# Side-chain substitutions in a minibinder against a cupin protein

The site on this cupin domain-containing protein from Pseudomonadota posed a mixed chemical problem: a binder had to cover aromatic and aliphatic side chains while accommodating the charges and exposed backbone among them.

Target sequence: MQPLKQNLDTSGMAEIGSVANLGAEVLAGDPQATAKFVVGGPESALAVGLFGSTEGIFRVNYPFSEHATLLSGSLTLKNETTGVEATFAPGDSWFIAKGEVIVFNVANAFVKHYLSVA

Starting binder, 65 residues: MTKEELKKEIKKLAKNPEKGNKDKIIKFIEENREELKQFIDEKDYQKVYIPYLIYTSPEKAIRII

Modelled complex:
Amino acid sequence: MQPLKQNLDTSGMAEIGSVANLGAEVLAGDPQATAKFVVGGPESALAVGLFGSTEGIFRVNYPFSEHATLLSGSLTLKNETTGVEATFAPGDSWFIAKGEVIVFNVANAFVKHYLSVA
Amino acid sequence: MTKEELKKEIKKLAKNPEKGNKDKIIKFIEENREELKQFIDEKDYQKVYIPYLIYTSPEKAIRII
């Protein structure tokens, strides 16, 4: 059992540089990524981790499915595949299906927790 | 390599993940892939493993988002 609390210590997450380094398309600003793996990793069928970004706007094409929860900051997501747009506060969750294209609009630096399935 | 030898090399590579270390990071991970799975949730290893994915497998690196 791995506890995943809303007040998780996010200090010590790996600093990645631009979200573009991970394959995102930067649309505005210079969003800088952080990450931590909790269960498995990017090569696992099922993975649990943390991801954060500073302010900016970026697009991600999802080749996997993901359930995520916002831990801190603020985030607006627009699903360009479905047309759905929503703004999230800490404690809110969302689901992204494999093949969807998502725009992250980061008004305040955020951290999320996710479970993803390849 | 032993678990202790792997930990020492991870810490060395994690300190300076500069462009000059790209080939060293790739060689280290590819030569020790199975043994390194035990470190996937460790901060120092993640600092080495994330650049490795960016260099070699950008389609997997997007999984980090």

All structures and outcomes came from computational predictions of the complex, not from measurement. Below, target residues are labelled as such, and all others belong to the binder.

## Phenylalanine in place of Tyr49

Tyr49, in the binder's third helix, lay against target Phe37 and hydrogen-bonded to target Glu43. Removing its hydroxyl left the ranking about level with the starting design, which was retained. Phenylalanine touched both residues, suggesting that the hydrogen bond added little.

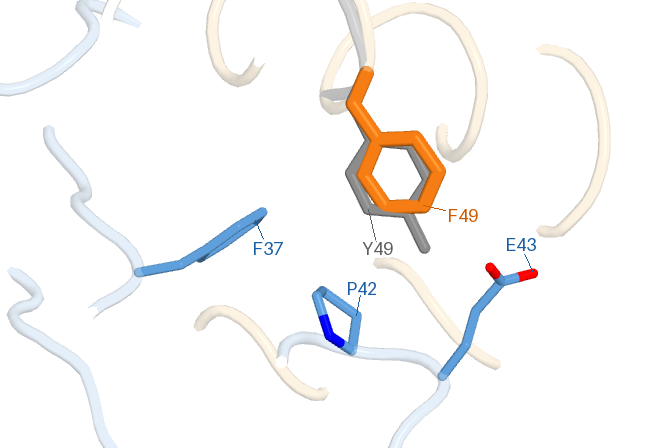
Phenylalanine (orange) in place of Tyr49 (gray), with target Phe37, Pro42 and Glu43 (blue). In every panel, a dashed line is a polar contact in that particular model; a bond that most other predictions lack is treated as absent in the text.

## Glutamate in place of Ile40, leucine in place of Lys60

Ile40, in a loop, touched target Phe37, while Lys60, in the fourth helix, formed a salt bridge with target Glu43. This design ranked higher, and both substitutions were carried forward. Glu40 made no steady contact, Leu60 met target Pro42, and Lys47 reached target Ala14. Neither substitution could be credited alone.

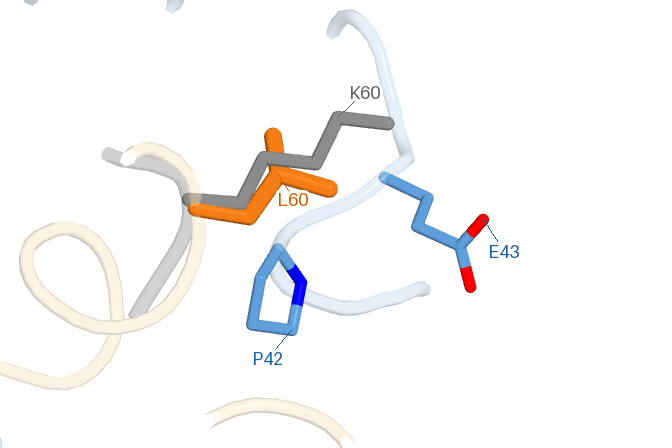
Leucine in place of Lys60, beside target Pro42 and Glu43.

## Isoleucine in place of Leu53

Leu53, in the third helix, rested on target Pro42. With isoleucine, the design ranked higher and became the best design so far. Ile53 touched both target Pro42 and Glu43, so branching nearer the backbone may have fitted this loop better.

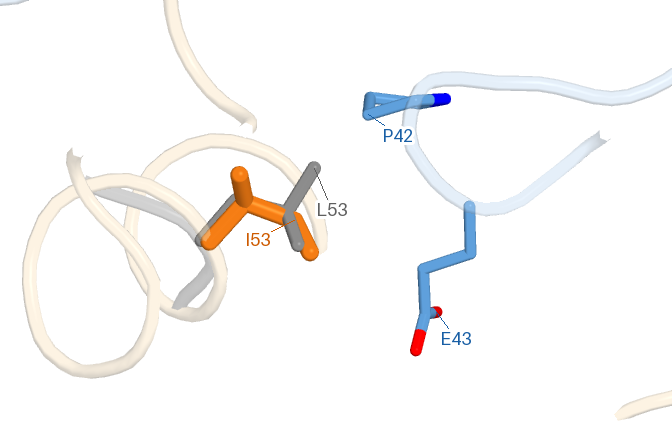
Isoleucine in place of Leu53, beside target Pro42 and Glu43.

## Arginine in place of Lys43

Lys43, in the third helix, only grazed target Gly12. The ranking was essentially unchanged, and lysine stayed. Arginine hydrogen-bonded to that glycine's backbone, perhaps merely replacing bonds to water.

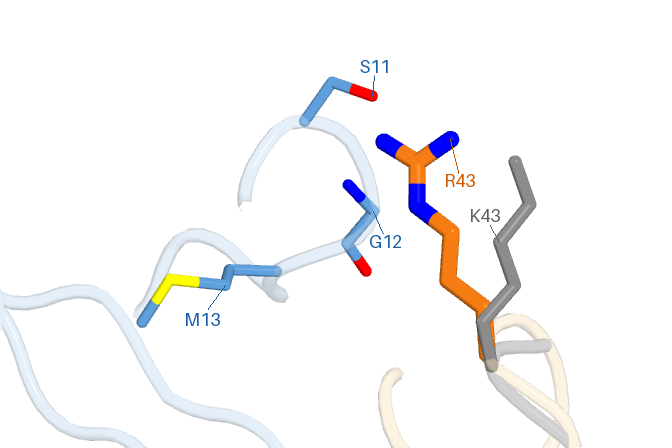
Arginine in place of Lys43, near target Ser11, Gly12 and Met13.

## Tryptophan in place of Arg63

Arg63, in the fourth helix, lay against target Pro42, Phe64 and Ala118 and hydrogen-bonded to target Ser116 and the backbone of target Ser44. The tryptophan design ranked far lower. The ring kept the nonpolar contacts but made neither hydrogen bond, which suggested that arginine's polar end mattered. Arg33, in the second helix, also lost its salt bridge to target Glu43.

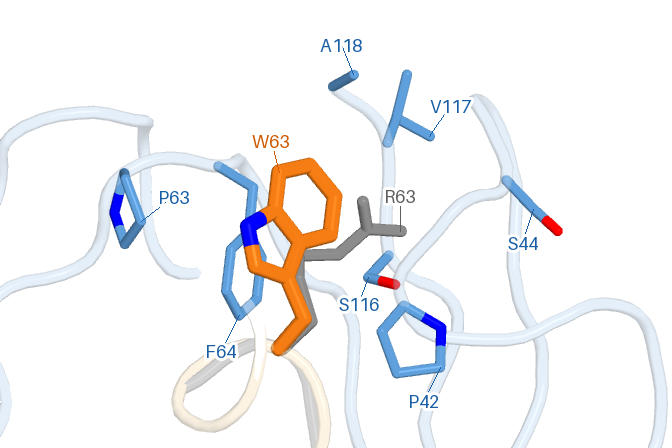
Tryptophan in place of Arg63, among target Pro42, Ser44, Phe64, Ser116 and Ala118.

## Arginine in place of Lys47, phenylalanine in place of Ile50

In the third helix, Lys47 touched target Ala14, and Ile50 covered target Ile16 and Phe37. Together the substitutions ranked lower. Those contacts survived and Phe50 spread onto target Ala35 and Lys36, but Arg63 left target Ala118. The added bulk may have shifted the binder.

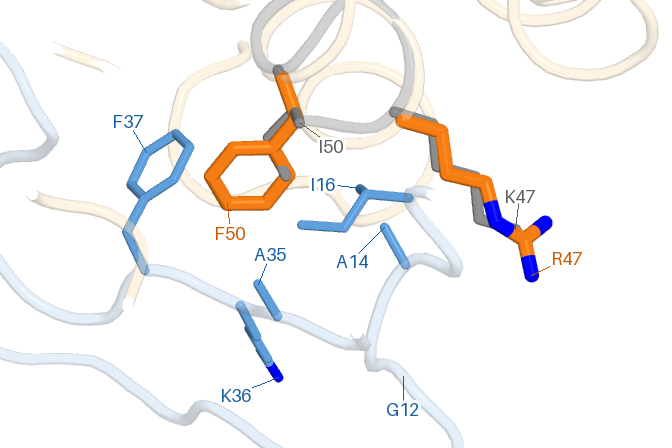
Arginine and phenylalanine in place of Lys47 and Ile50, near target Ala14, Ile16 and Phe37.

## Glutamate in place of Lys43, leucine in place of Ala61

Lys43 brushed target Gly12, and Ala61, in the fourth helix, sat against target Leu22. This design ranked lower than the best design so far. Both new residues kept those partners, but Ile54 lost target Leu22. Crowding by Leu61 was plausible, though inseparable from the charge reversal.

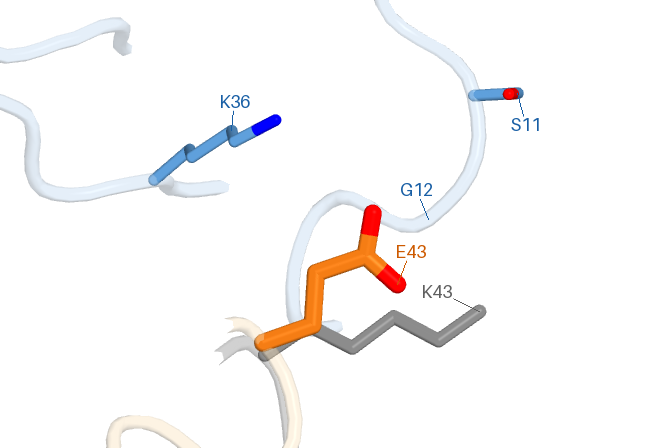
Glutamate in place of Lys43, near target Ser11, Gly12 and Lys36.

## Proline in place of Arg63

Arg63 linked target Ser44 and Ser116 through hydrogen bonds. With proline, the design ranked far lower. Contact with target Pro42 and Phe64 remained, but both bonds vanished, as with tryptophan, pointing to a shared cause. Proline may also have strained the helix.

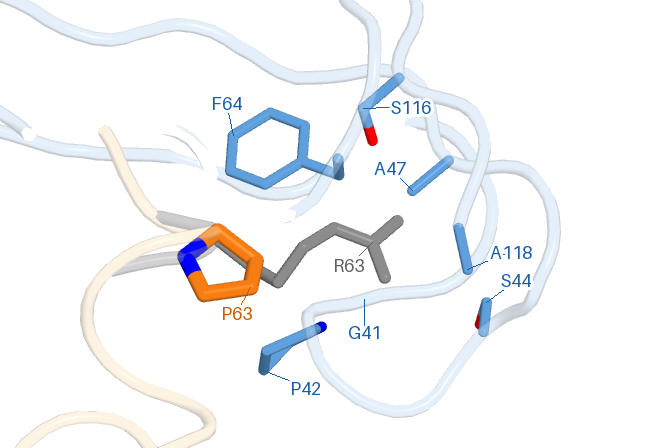
Proline in place of Arg63, among target Pro42, Ser44, Phe64 and Ser116.

## Arginine in place of Gln46

Gln46, in the third helix, touched target Phe37 and hydrogen-bonded to its backbone. Arginine here ranked far lower. It gave up that bond and brought a positive charge close to target Lys36, and both changes probably hurt.

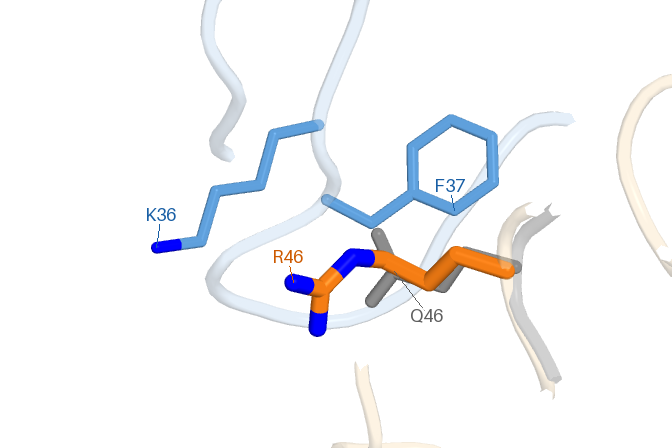
Arginine in place of Gln46, beside target Lys36 and Phe37.

## Glutamate in place of Ile64, valine in place of Ile65

At the binder's C-terminus, Ile64 nestled among target Leu22, Phe37 and Pro42, and Ile65 among target Leu22, Phe51 and Val60. The pair ranked far lower. Glu64 lost target Pro42, while Val65 exchanged target Val60 for target Phe104 and kept the backbone hydrogen bond to target Lys112. Placing a charge in nonpolar surroundings was the likelier cost, although it was not tested alone.

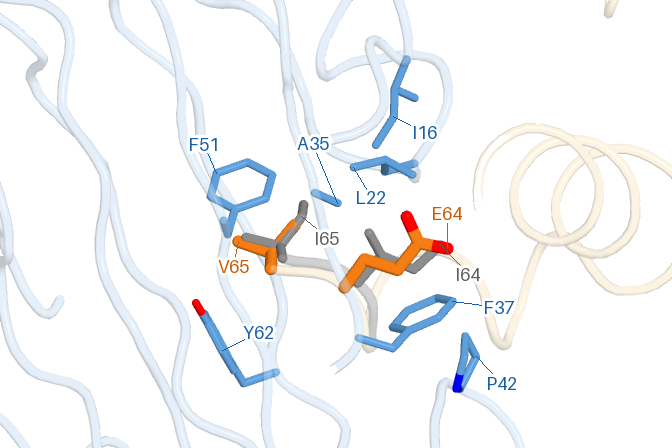
Glutamate and valine in place of Ile64 and Ile65, among target Leu22, Phe37, Pro42 and Phe51.

## Asparagine in place of Ile62

Ile62, in the fourth helix, contacted target Gly23, Val60 and Pro63. The asparagine design ranked lower. It preserved a backbone hydrogen bond with target Leu22 and added a bond to the backbone of target Asn61, which apparently did not repay the lost nonpolar contact.

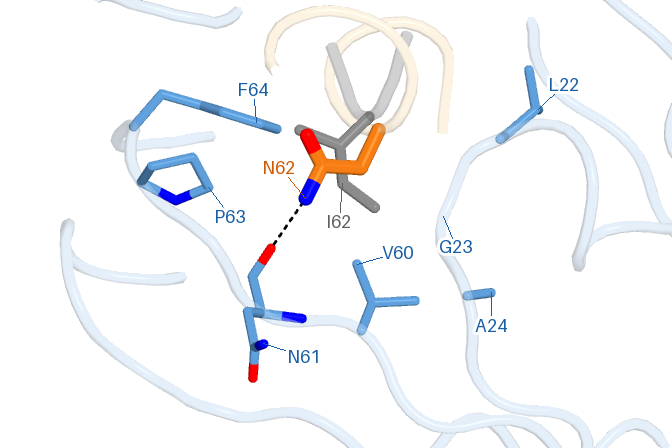
Asparagine in place of Ile62, near target Leu22, Val60, Asn61 and Pro63.

## Tyrosine in place of Ile53, glutamine in place of Ile62

Ile53 lay on target Pro42 and Glu43, and Ile62 on target Gly23, Val60 and Pro63. Changing both gave a design that ranked far lower. Tyr53 hydrogen-bonded to target Glu43 and Gln62 to the backbone of target Gly23, but position 62 lost its nonpolar contacts and its backbone bond with target Leu22. Either bulk at 53 or polarity at 62 could have contributed.

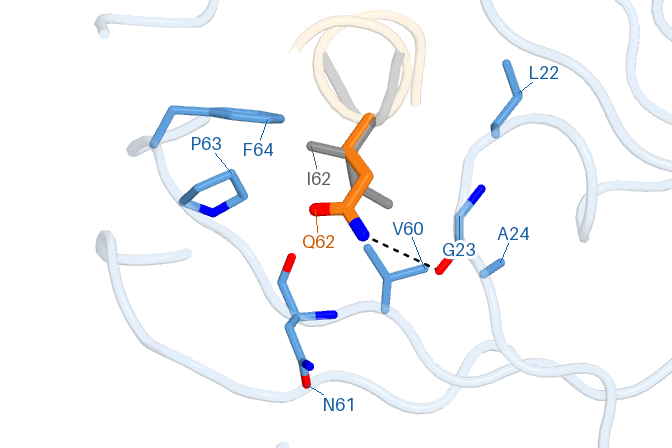
Glutamine in place of Ile62, near target Leu22, Gly23, Val60 and Pro63.

## Tryptophan in place of Ile53

Here Ile53, against target Pro42 and Glu43, was changed alone. The result ranked far lower. Tryptophan additionally reached target Phe37, but Arg33 and Tyr49 lost their polar links to target Glu43. The ring was probably too large for this space.

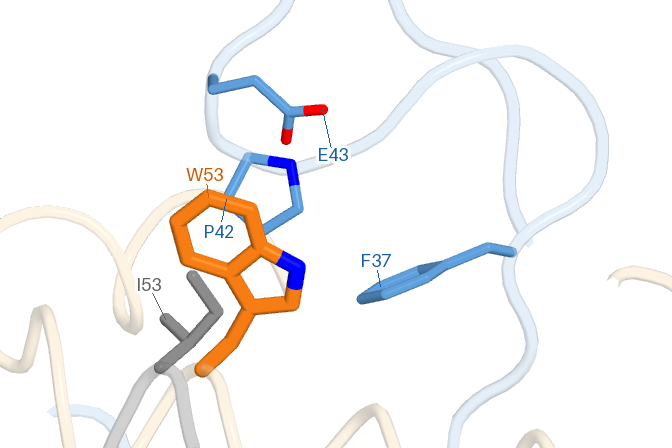
Tryptophan in place of Ile53, beside target Phe37, Pro42 and Glu43.

## Valine in place of both Ile54 and Ile64

Both isoleucines touched target Leu22, and Ile64 also met target Phe37 and Pro42. The design with shorter side chains ranked lower. Val54 touched target Asn21 instead, and Val64 no longer reached target Pro42, suggesting that the nonpolar patch was less well filled.

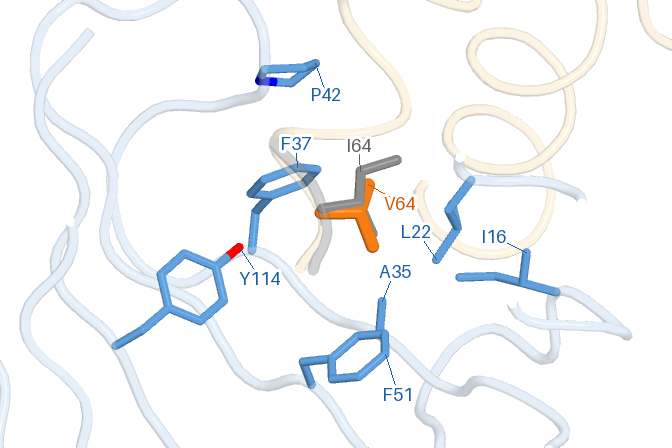
Valine in place of Ile64, among target Leu22, Phe37 and Pro42.

## Lysine in place of Leu60

Leu60 lay alongside target Glu43 in the best design so far. Restoring lysine made no appreciable difference to the ranking, and leucine was kept. Lysine touched the same glutamate without a salt bridge. The earlier gain may therefore have owed more to Glu40, although position 53 had since changed.

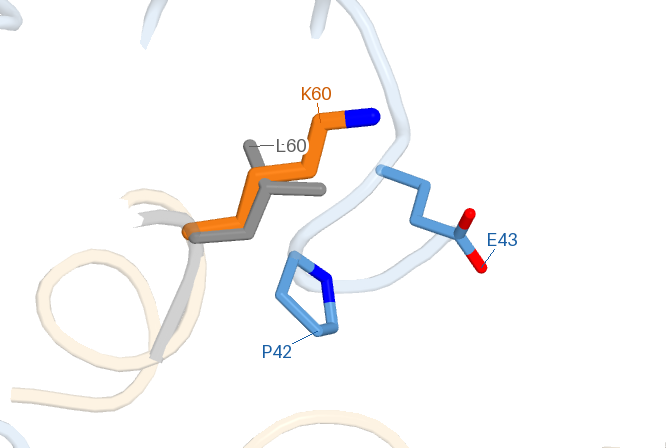
Lysine in place of Leu60, beside target Pro42 and Glu43.

## Phenylalanine in place of Pro51

Pro51, in the third helix, had no consistent contact with the target. The design ranked higher, and phenylalanine was carried forward. Its ring met target Ile16, Lys43 gained target Met13 and Ala14, and Lys47 hydrogen-bonded to the backbone of target Glu15. Added nonpolar contact, and perhaps a more regular helix, seemed to outweigh the loss of the Arg33 salt bridge.

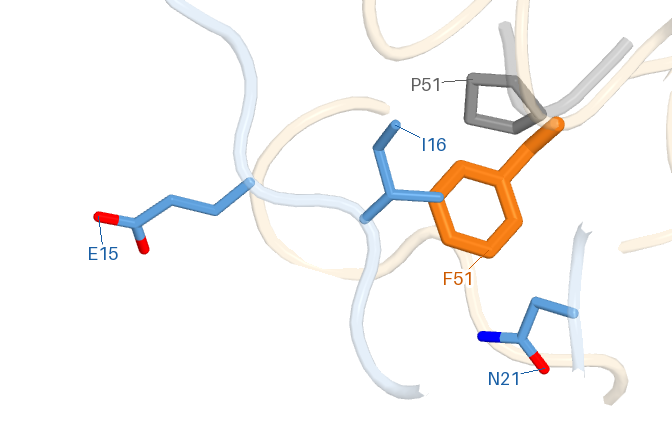
Phenylalanine in place of Pro51, near target Glu15, Ile16 and Asn21.

## Phenylalanine in place of Gln46, arginine in place of Tyr49

Gln46 hydrogen-bonded to the backbone of target Phe37, and Tyr49 to target Glu43. This combination ranked far lower. Arg49 formed a salt bridge with that glutamate, while Phe46 touched target Lys36 and Phe37 without the backbone bond. That loss echoed arginine at 46, but the substitution at 49 may have shared the cost.

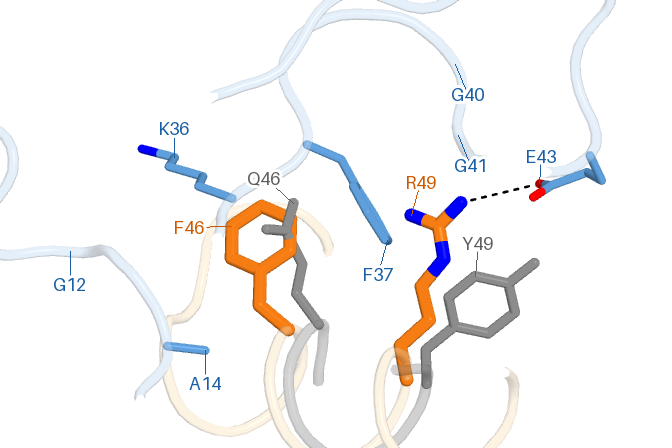
Phenylalanine and arginine in place of Gln46 and Tyr49, near target Lys36, Phe37 and Glu43.

## Leucine in place of Ile64

Ile64 occupied the space between target Leu22, Phe37 and Pro42. Its isomer ranked about equally and was not adopted. Leucine kept the same partners, so size and hydrophobicity apparently mattered more than branching here.

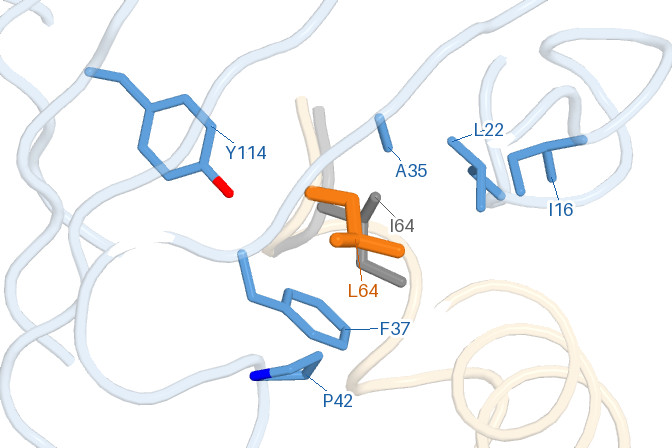
Leucine in place of Ile64, among target Leu22, Phe37 and Pro42.

## Isoleucine in place of Leu60

Leu60 now made only glancing contact with target Pro42 and Glu43. The ranking held steady, and leucine remained. Isoleucine met both more closely, but this position appeared tolerant.

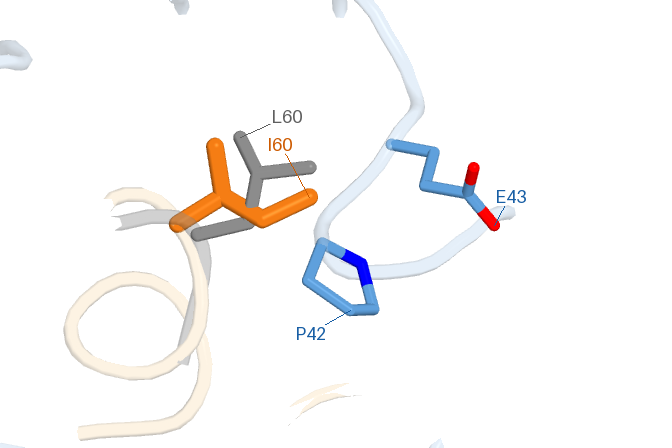
Isoleucine in place of Leu60, beside target Pro42 and Glu43.

## The final design and what the predictions favored

The best design overall carried Glu40, Phe51, Ile53 and Leu60. It ranked far higher than the start, and its interface was predicted with confidence.

Final sequence: MTKEELKKEIKKLAKNPEKGNKDKIIKFIEENREELKQFEDEKDYQKVYIFYIIYTSPELAIRII

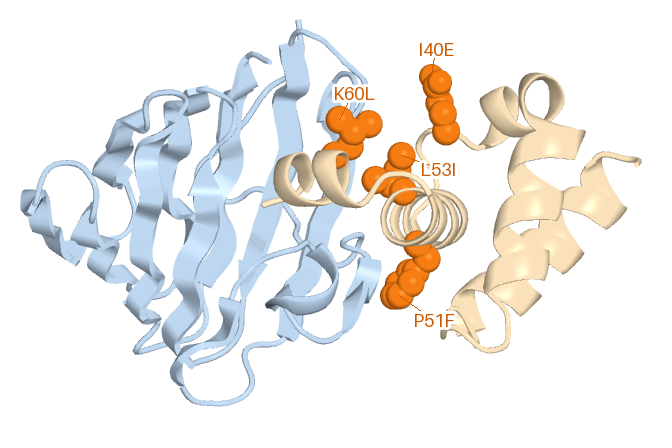
The final complex, with the target pale blue, the binder pale orange and the substituted side chains as orange spheres.

The predictions favored nonpolar side chains of fitting size along the third and fourth helices: phenylalanine at 51 against target Ile16, isoleucine at 53 against target Pro42, isoleucine at 62 against target Val60 and Pro63, and isoleucine or leucine at 64 between target Leu22 and Phe37. They also favored two polar anchors, Gln46 to the backbone of target Phe37 and Arg63 to target Ser44 and Ser116. Position 60 tolerated several side chains, and conservative substitutions at 43 and 49 changed little.

The predictions argued against replacing either anchor, bringing positive charge near target Lys36, and putting a large aromatic at 53 or an amide at 62. On the evidence of paired substitutions only, they also disfavored extra bulk at 50 or 61 and a charged or shorter side chain at 64.